Biochemist: What surface of the target does this antibody Fv cover?

Structural biologist: A largely helical face of a carrier domain-containing protein from Pedobacter cryoconitis, with a hydrophobic patch bordered by acidic side chains. The structures are models, so every effect on binding is a prediction.

Biochemist: The target sequence is MIKTRDRVVTILNEVIESDYAELNKLEISDDEKLRAITSESMVALIFVTTLEDEFSIEFNDDEIDIAFFNSIDYLAETVDGHLNQ

The starting heavy chain (HC) and light chain (LC), each numbered sequentially, are VH: EVQLVESGGGLIQPGGSLRLSCSASEFTLSKYFMTWVRQAPGKGLEWVSIILTNGRTRYADSVKGRFSISRDDSRNTLYLQMNSLRAEDTAVYYCARIHSGLLDFFGALALDIWGQGTMVTVSS VL: QSALTQPPSASGSPGQSVTISCTGTRSNIGRFNFVSWYQQHPGKAPKLIISEVSKRPSGVPARFSGSKSGNRASLTVSGLQTEDEADYYCSSGFNFRSRYVFGTGTKVTVL

Computed backbone of the complex, before any changes:
């Protein structure tokens, strides 16, 4: 079974590859990549929308803020919260 | 000139279906988020649906399950398939281009280019 | 999530200023710079006049200005002209539950 964190990282890298490939020129952590997509509103929206579809969840408006994009672990916990109801 | 032109509106009975088209000139639809907005006679603007550059879609609750947004990149045309139409769907339907004006955290996604609208009337 | 609240009408004489409010929540107006404003003349499509709270697109007269404080955004039309008579709508930009939210609309009348 693929853990939520690993699935989130996979989705993040797929979105970057297709919609923000310039980040692949930088040797930065997954957390740094997650924070960096906030500089592109369309990329951030694509990422959140992709998470919702792939996990079959809907985030609340209040959840999608700077903390949401701060660390993969925090984001994975947020996703798990929706998966567990 | 950058332009959007809607077509396909008309008079239809409740329960019927229509497909609206929106042709884009002088820009590539697939490079932008595109949206449909409607306005009932004498009423305000109501967002209907969006299609993202990656093809993912979202819908207003009032139309979810009945309407489907899509695009044909080879024709540079946006569509709205409207099924199970109701009297409440009577409105002018606009397509619009979304432009991000911010390069940081969740910038305003402004509707910078609008079509002229096409009228849909649902009446028995 | 609720629509953005605008007064149903506002009026002024030529040369005066009219200010239209747009009230939302911390998550859609207060926290971020999501606010856009649209002008719509009768029988015409809406036209973007303000984005990102206060930015004017090319071709929009300088008499249109936008601001916000807390959960309230404002559009001000200074030096009011007869062609400014129109309906005005704010929007909070894109949020993921409501997707794209418009204000209730304000009819501006030039006396």
């Amino acid at each position: 079974m693929i853990k939520t964190r690993d699935r989130v990282v996979t989705i993040l890298n797929e979105v970057i590859e297709s919609d923000y490939a310039e980040l692949n020129k930088l040797e930065i952590s997954d957390d740094e990549k997650l924070r960096a997509i906030t500089s592109e509103s369309m990329v951030a929206l694509i990422f959140v929308t992709t998470l919702e579809d792939e996990f079959s969840i809907e985030f609340n408006d209040d959840e999608i803020d700077i903390a949401f994009f701060n660390s993969i672990d925090y984001l994975a916990e947020t996703v798990d919260g929706h998966l567990n109801q | 000139e950058v332009q959007l032109v809607e077509s396909g509106g008309g008079l239809i009975q409740p329960g019927g279906s229509l497909r609206l088209s929106c042709s884009a000139s002088e820009f590539t639809l697939s490079k932008y988020f595109m949206t449909w907005v409607r306005q009932a006679p004498g009423k305000g603007l109501e967002w209907v649906s969006i299609i993202l550059t990656n093809g993912r879609t979202r819908y207003a609750d009032s139309v979810k399950g009945r309407f489907s947004i899509s695009r044909d990149d080879s024709r540079n045309t946006l569509y709205l398939q409207m099924n199970s139409l109701r009297a409440e769907d009577t409105a002018v339907y606009y397509c619009a281009r979304i432009h991000s004006g911010l390069l940081d955290f969740f910038g305003a996604l402004a509707l910078d280019i609008w079509g002229q609208g096409t009228m849909v009337t649902v009446s028995s | 999530q609720s629509a953005l609240t605008q007064p149903p009408s506002a009026s002024g004489s030529p040369g005066q200023s009219v200010t239209i409010s747009c009230t939302g929540t911390r998550s859609n107006i207060g926290r971020f710079n999501f606010v856009s404003w649209y002008q719509q003349h009768p029988g015409k499509a809406p036209k973007l006049i303000i984005s990102e709270v206060s930015k004017r697109p090319s071709g929009v007269p300088a008499r249109f200005s936008g601001s916000k404080s807390g959960n309230r955004a404002s559009l001000t039309v200074s030096g009011l002209q007869t062609e400014d008579e129109a309906d005005y709508y704010c929007s909070s930009g894109f949020n993921f539950r409501s997707r794209y939210v418009f204000g209730t609309g304000t009819k501006v009348t030039v006396l």

What happens with HC Ile98 to Val and LC Ser98 to Gly?

Structural biologist: The modelled interface improves greatly, and both replacements carry forward. Neither original residue has a steady target contact, and afterwards only LC Gly98 grazes target Leu45. Elsewhere, HC Leu52 gains packing on target Leu45, HC Leu109 reaches target Ser41, and LC Arg31 hydrogen-bonds to the target Asp61 backbone. Smaller side chains may let the loops settle closer.

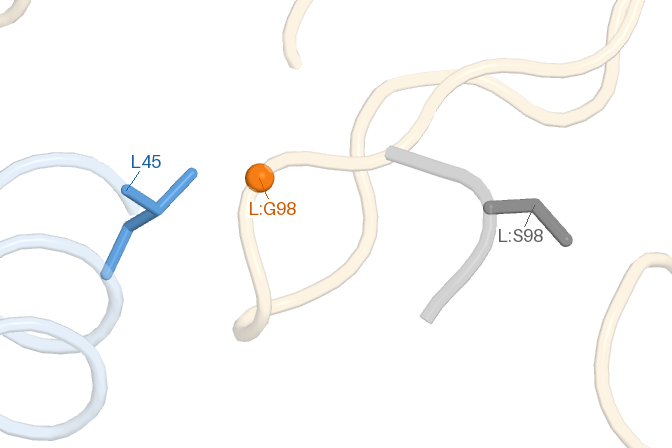
LC Ser98 to Gly is superimposed near target Leu45, with the old side chain gray, the new orange and target residues blue. These views use one predicted model apiece and draw its polar contacts as dashes; a bond that most other predictions lack is treated as absent in the text.

Biochemist: How about HC Arg56 to Tyr with LC Phe96 to Val?

Structural biologist: Predicted binding is sharply reduced, with no reliable pose. In the best design so far, HC Arg56 forms salt bridges with target Asp53 and Glu54, while LC Phe96 lies against target Leu45, Val48 and Ile64. Tyrosine lacks the charge and valine the reach, so either could be responsible.

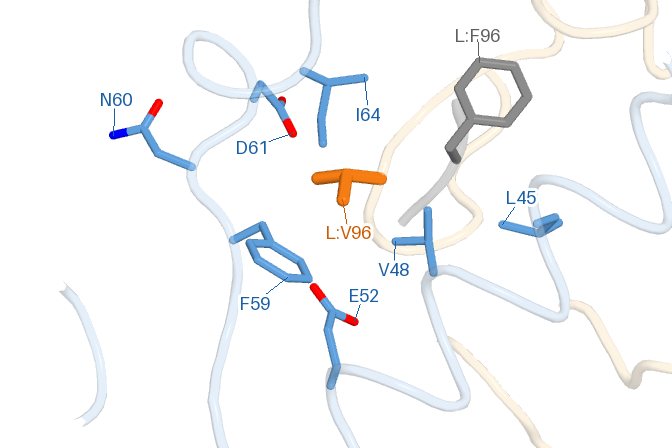
LC Phe96 to Val is shown with target residues including Leu45, Val48 and Ile64.

Biochemist: And HC Leu52 to Phe with HC Arg58 to Lys?

Structural biologist: That mutant is far inferior by the score and cannot be placed confidently. In CDR-H2, Leu52 normally rests on target Leu45, Ile46 and Thr49. HC Arg58 pairs with target Glu52 and Asp53 and hydrogen-bonds to the Thr49 backbone. Lysine keeps the charge but may not reproduce that network.

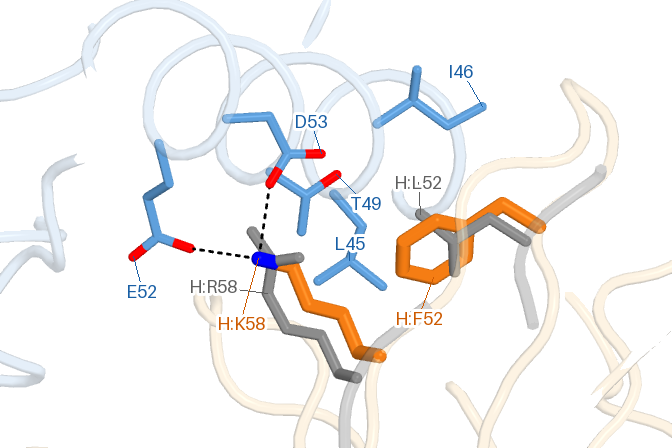
HC Leu52 to Phe and Arg58 to Lys appear beside target Leu45, Ile46, Thr49, Glu52 and Asp53.

Biochemist: What about HC Phe33 to Val, HC Arg56 to Pro and LC Arg97 to Asn?

Structural biologist: The modelled interaction gets much weaker, leaving the pose uncertain. The mutant gives up a ring that covers target Met42, Leu45 and Ile46, along with positive charge on both chains. LC Arg97 ordinarily pairs with target Glu52, Glu58 and Asp61, which neutral asparagine cannot do.

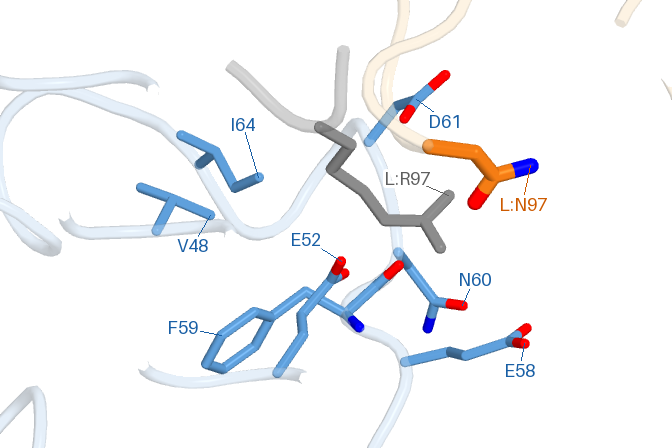
LC Arg97 to Asn is overlaid on the earlier pose near target Glu52, Glu58 and Asp61.

Biochemist: Suppose HC Phe33 goes to Leu and LC Gly98 to Arg?

Structural biologist: The pair is computed to be strongly unfavorable. LC Arg98 gains salt bridges with target Glu52 and Glu58, but HC Leu33 holds only target Met42 and Ile46, losing Leu45. HC Leu52 loses that residue too. Added charge apparently fails to compensate for poorer hydrophobic packing.

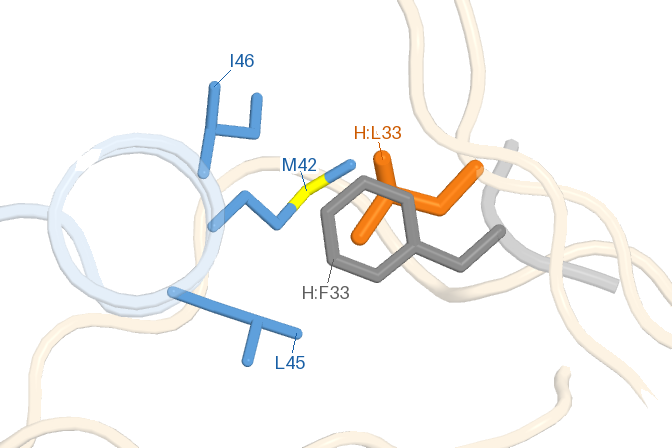
HC Phe33 to Leu is drawn against target Met42, Leu45 and Ile46.

Biochemist: How do HC Arg56 to Ser and HC Ser100 to Asn fare?

Structural biologist: The modelled interface deteriorates badly. HC Asn100 touches target Met42 just as serine does. HC Ser56, however, only brushes target Asp53, losing the salt bridges and the arginine's hydrogen bond to target Thr50. That loss is the likelier cause.

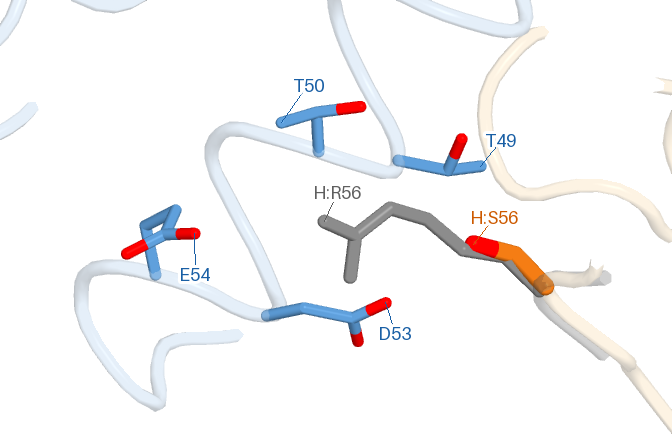
HC Arg56 to Ser is seen beside target Thr49, Thr50, Asp53 and Glu54.

Biochemist: What of HC Leu102 to Gly, HC Ala108 to Asp and LC Phe96 to Met?

Structural biologist: Predicted binding is improved, making this the best design so far. Flexible LC Met96 keeps target Ala44, Leu45, Val48 and Ile64, while giving up Ser41 and Phe69. HC position 102 loses a glancing touch on target Glu40, and HC position 108 has no steady contact before or after. These contacts do not explain the gain.

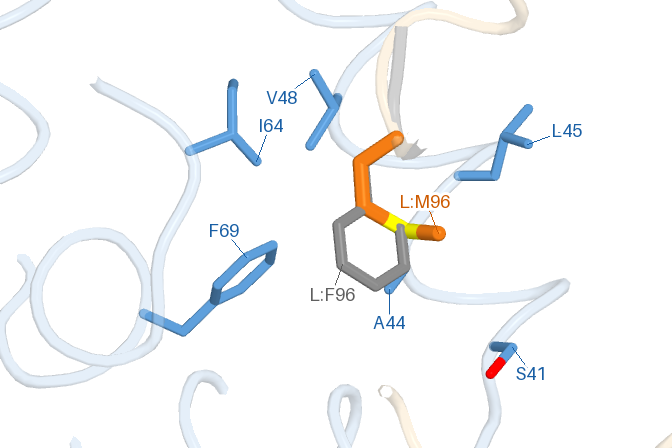
LC Phe96 to Met sits among target Ser41, Ala44, Leu45, Val48, Ile64 and Phe69.

Biochemist: And HC Leu52 to Phe with LC Ser27 to Pro?

Structural biologist: This mutant is inferior by the score. HC Phe52 retains target Leu45 and Thr49 but loses Ile46, suggesting that branched leucine fits better. LC Pro27 trades serine's faint contact with target Asp62 for packing on Asp61, and could also contribute.

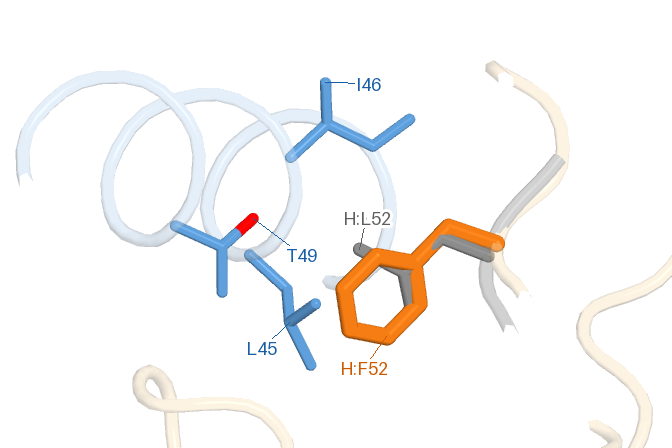
HC Leu52 to Phe is shown against target Leu45, Ile46 and Thr49.

Biochemist: What comes of HC Asp104 to Thr and LC Gly98 to Met?

Structural biologist: The modelled interaction gets far weaker. HC position 104 stays at the margin, near target Thr38. LC Met98 packs against target Leu45 and Thr49, but HC Leu52 loses Leu45 and HC Leu109 shifts there from target Ser41. As with arginine, a long side chain at LC position 98 may disturb its neighbors.

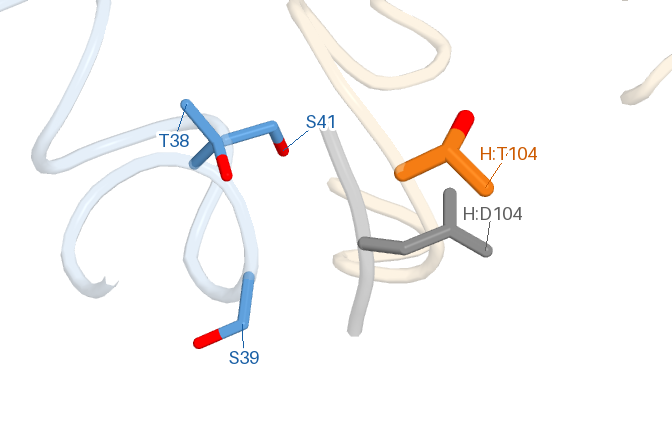
HC Asp104 to Thr appears near target Thr38, Ser39 and Ser41.

Biochemist: How about HC Arg58 to Trp, HC Phe105 to Tyr and LC Phe32 to Tyr?

Structural biologist: Predicted binding is greatly reduced, and no dependable pose emerges. Tryptophan cannot supply the salt bridges of HC Arg58. The tyrosines add hydroxyls to rings that otherwise contact target Thr38 and Ile66 from the HC and Asp65 from the LC, with unknown effect.

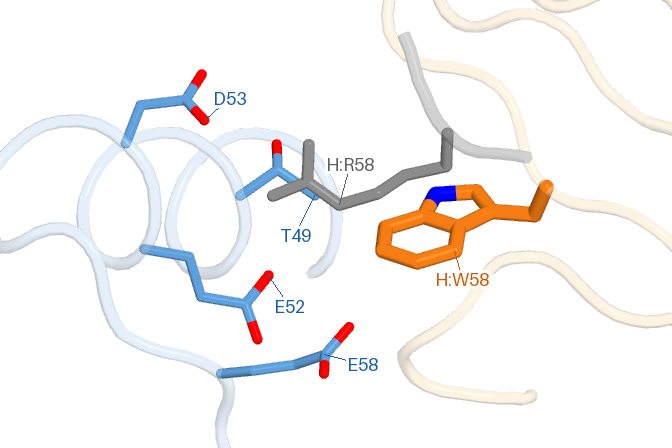
HC Arg58 to Trp is drawn with target Thr49, Glu52, Asp53 and Glu58.

Biochemist: And HC Arg56 to Tyr, LC Phe32 to Leu and LC Met96 to Phe?

Structural biologist: Together they are computed to be highly unfavorable. LC Phe96 regains target Ser41 and Phe69, but LC Leu32 and its neighbor Arg31 lose their packing on target Asp65. HC Tyr56 still touches target Thr50 and Asp53 and hydrogen-bonds to Glu54, which seems a poor substitute for salt bridges.

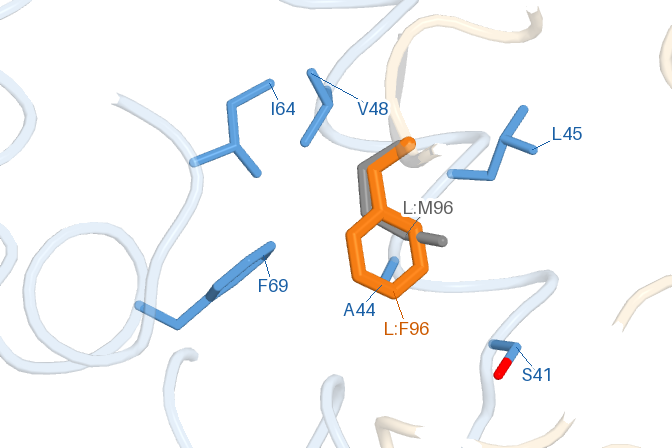
LC Met96 to Phe is shown among target residues including Ser41, Leu45, Ile64 and Phe69.

Biochemist: What about HC Arg58 to Pro, HC Leu109 to Gly and LC Phe32 to Ala?

Structural biologist: By the score this is far inferior, with its placement unresolved. The replacements strip away side chains that meet target Glu52 and Asp53, Ser41, and Asp65, respectively. Proline may also distort the HC backbone.

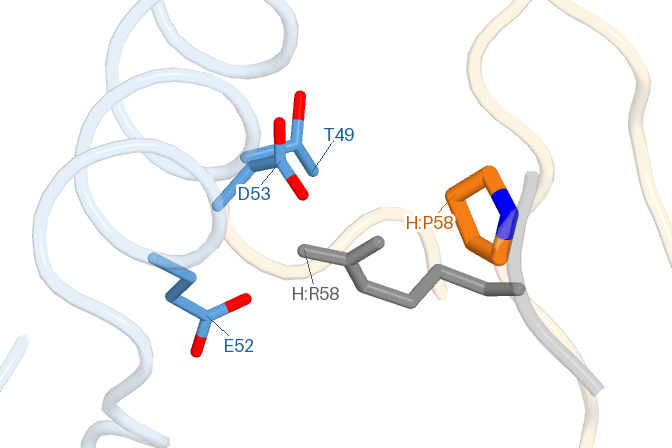
HC Arg58 to Pro appears beside target Thr49, Glu52 and Asp53.

Biochemist: Then HC Ala110 to Leu with LC Phe32 to Asp?

Structural biologist: The modelled interface improves, and both join the best design so far. Neither new residue touches the target steadily, and the LC ring's contact with target Asp65 disappears. In CDR-H3, Ser100 and Asp108 now hydrogen-bond to target Ser41 in place of the HC Gly107 backbone, and HC Phe106 reaches target Asp65. The benefit may come indirectly from that rearrangement.

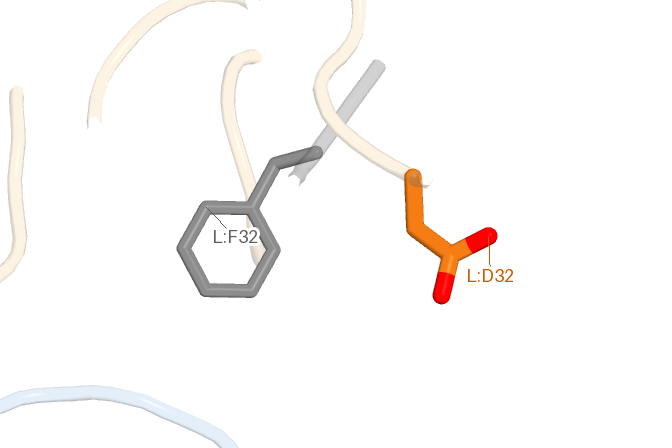
LC Phe32 to Asp is superimposed, with no target residue near enough to draw.

Biochemist: What happens with HC Thr53 to Arg, HC Arg58 to Tyr and HC Phe105 to Leu?

Structural biologist: Predicted binding is severely reduced, without a trustworthy pose. HC position 58 again loses its charge, and HC position 105 loses a ring lying on target Thr38, Ser41 and Phe69. Arginine may also be too bulky where HC Thr53 skims target Asp19, Met42 and Ile46.

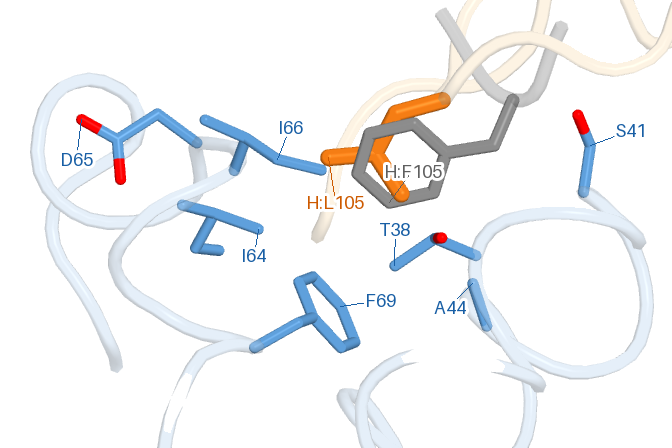
HC Phe105 to Leu is shown near target residues including Thr38, Ser41 and Phe69.

Biochemist: And HC Arg56 to Tyr, HC Leu109 to Phe and LC Asn95 to Arg?

Structural biologist: The modelled interaction gets much weaker. HC Phe109 adds target Met42 to its contacts, but HC Tyr56 again forfeits the salt bridges, and LC Arg95 loses asparagine's hydrogen bond to target Asp61. HC Lys64 also parts from target Glu58, and HC Asp108 from target Ser41. The polar losses probably outweigh the extra packing.

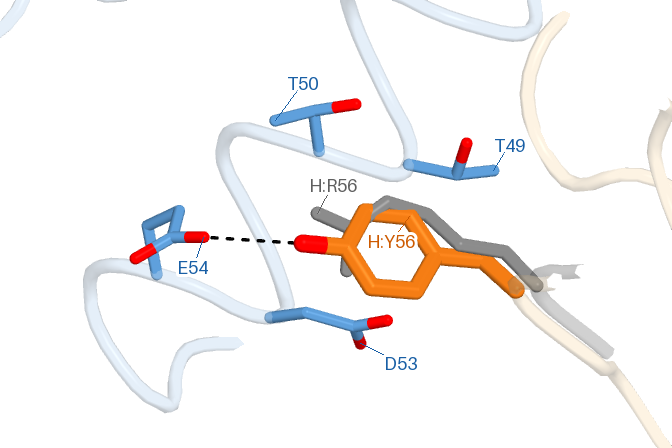
HC Arg56 to Tyr is drawn with target Thr49, Thr50, Asp53 and Glu54.

Biochemist: Which design comes out best overall?

Structural biologist: The one combining HC Ile98 to Val, Leu102 to Gly, Ala108 to Asp and Ala110 to Leu with LC Phe32 to Asp, Phe96 to Met and Ser98 to Gly. Its interface is confidently modelled, and predicted binding is greatly improved over the start.

Its sequences are VH: EVQLVESGGGLIQPGGSLRLSCSASEFTLSKYFMTWVRQAPGKGLEWVSIILTNGRTRYADSVKGRFSISRDDSRNTLYLQMNSLRAEDTAVYYCARVHSGGLDFFGDLLLDIWGQGTMVTVSS VL: QSALTQPPSASGSPGQSVTISCTGTRSNIGRDNFVSWYQQHPGKAPKLIISEVSKRPSGVPARFSGSKSGNRASLTVSGLQTEDEADYYCSSGFNMRGRYVFGTGTKVTVL

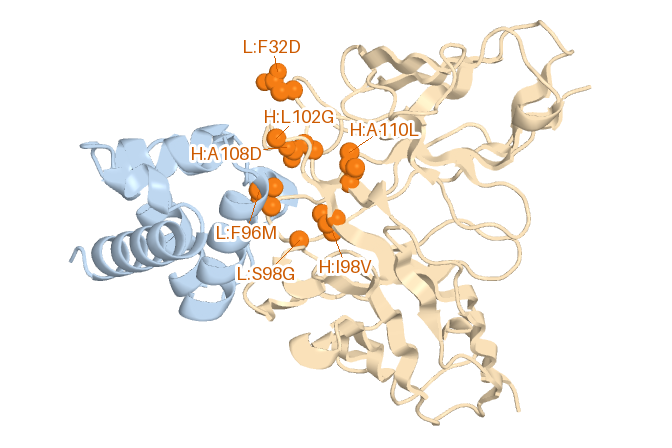
The final complex shows the target pale blue, the binder pale orange and side chains differing from the start as orange spheres.

Biochemist: So what does this target want from a binder?

Structural biologist: The predictions favor hydrophobic cover around target Leu45, from aromatic HC Phe33, branched HC Leu52 and flexible LC Met96, with HC Phe105 and Phe106 over target Phe69 and Ile66. The acidic border suits arginines at HC 56, HC 58 and LC 97, while target Ser41 suits small hydrogen-bonding partners at HC 100 and 108. The models argue against replacing those arginines, shrinking HC Phe33 or putting a long side chain at LC 98. Every mutant carries several replacements, so each individual preference remains an inference.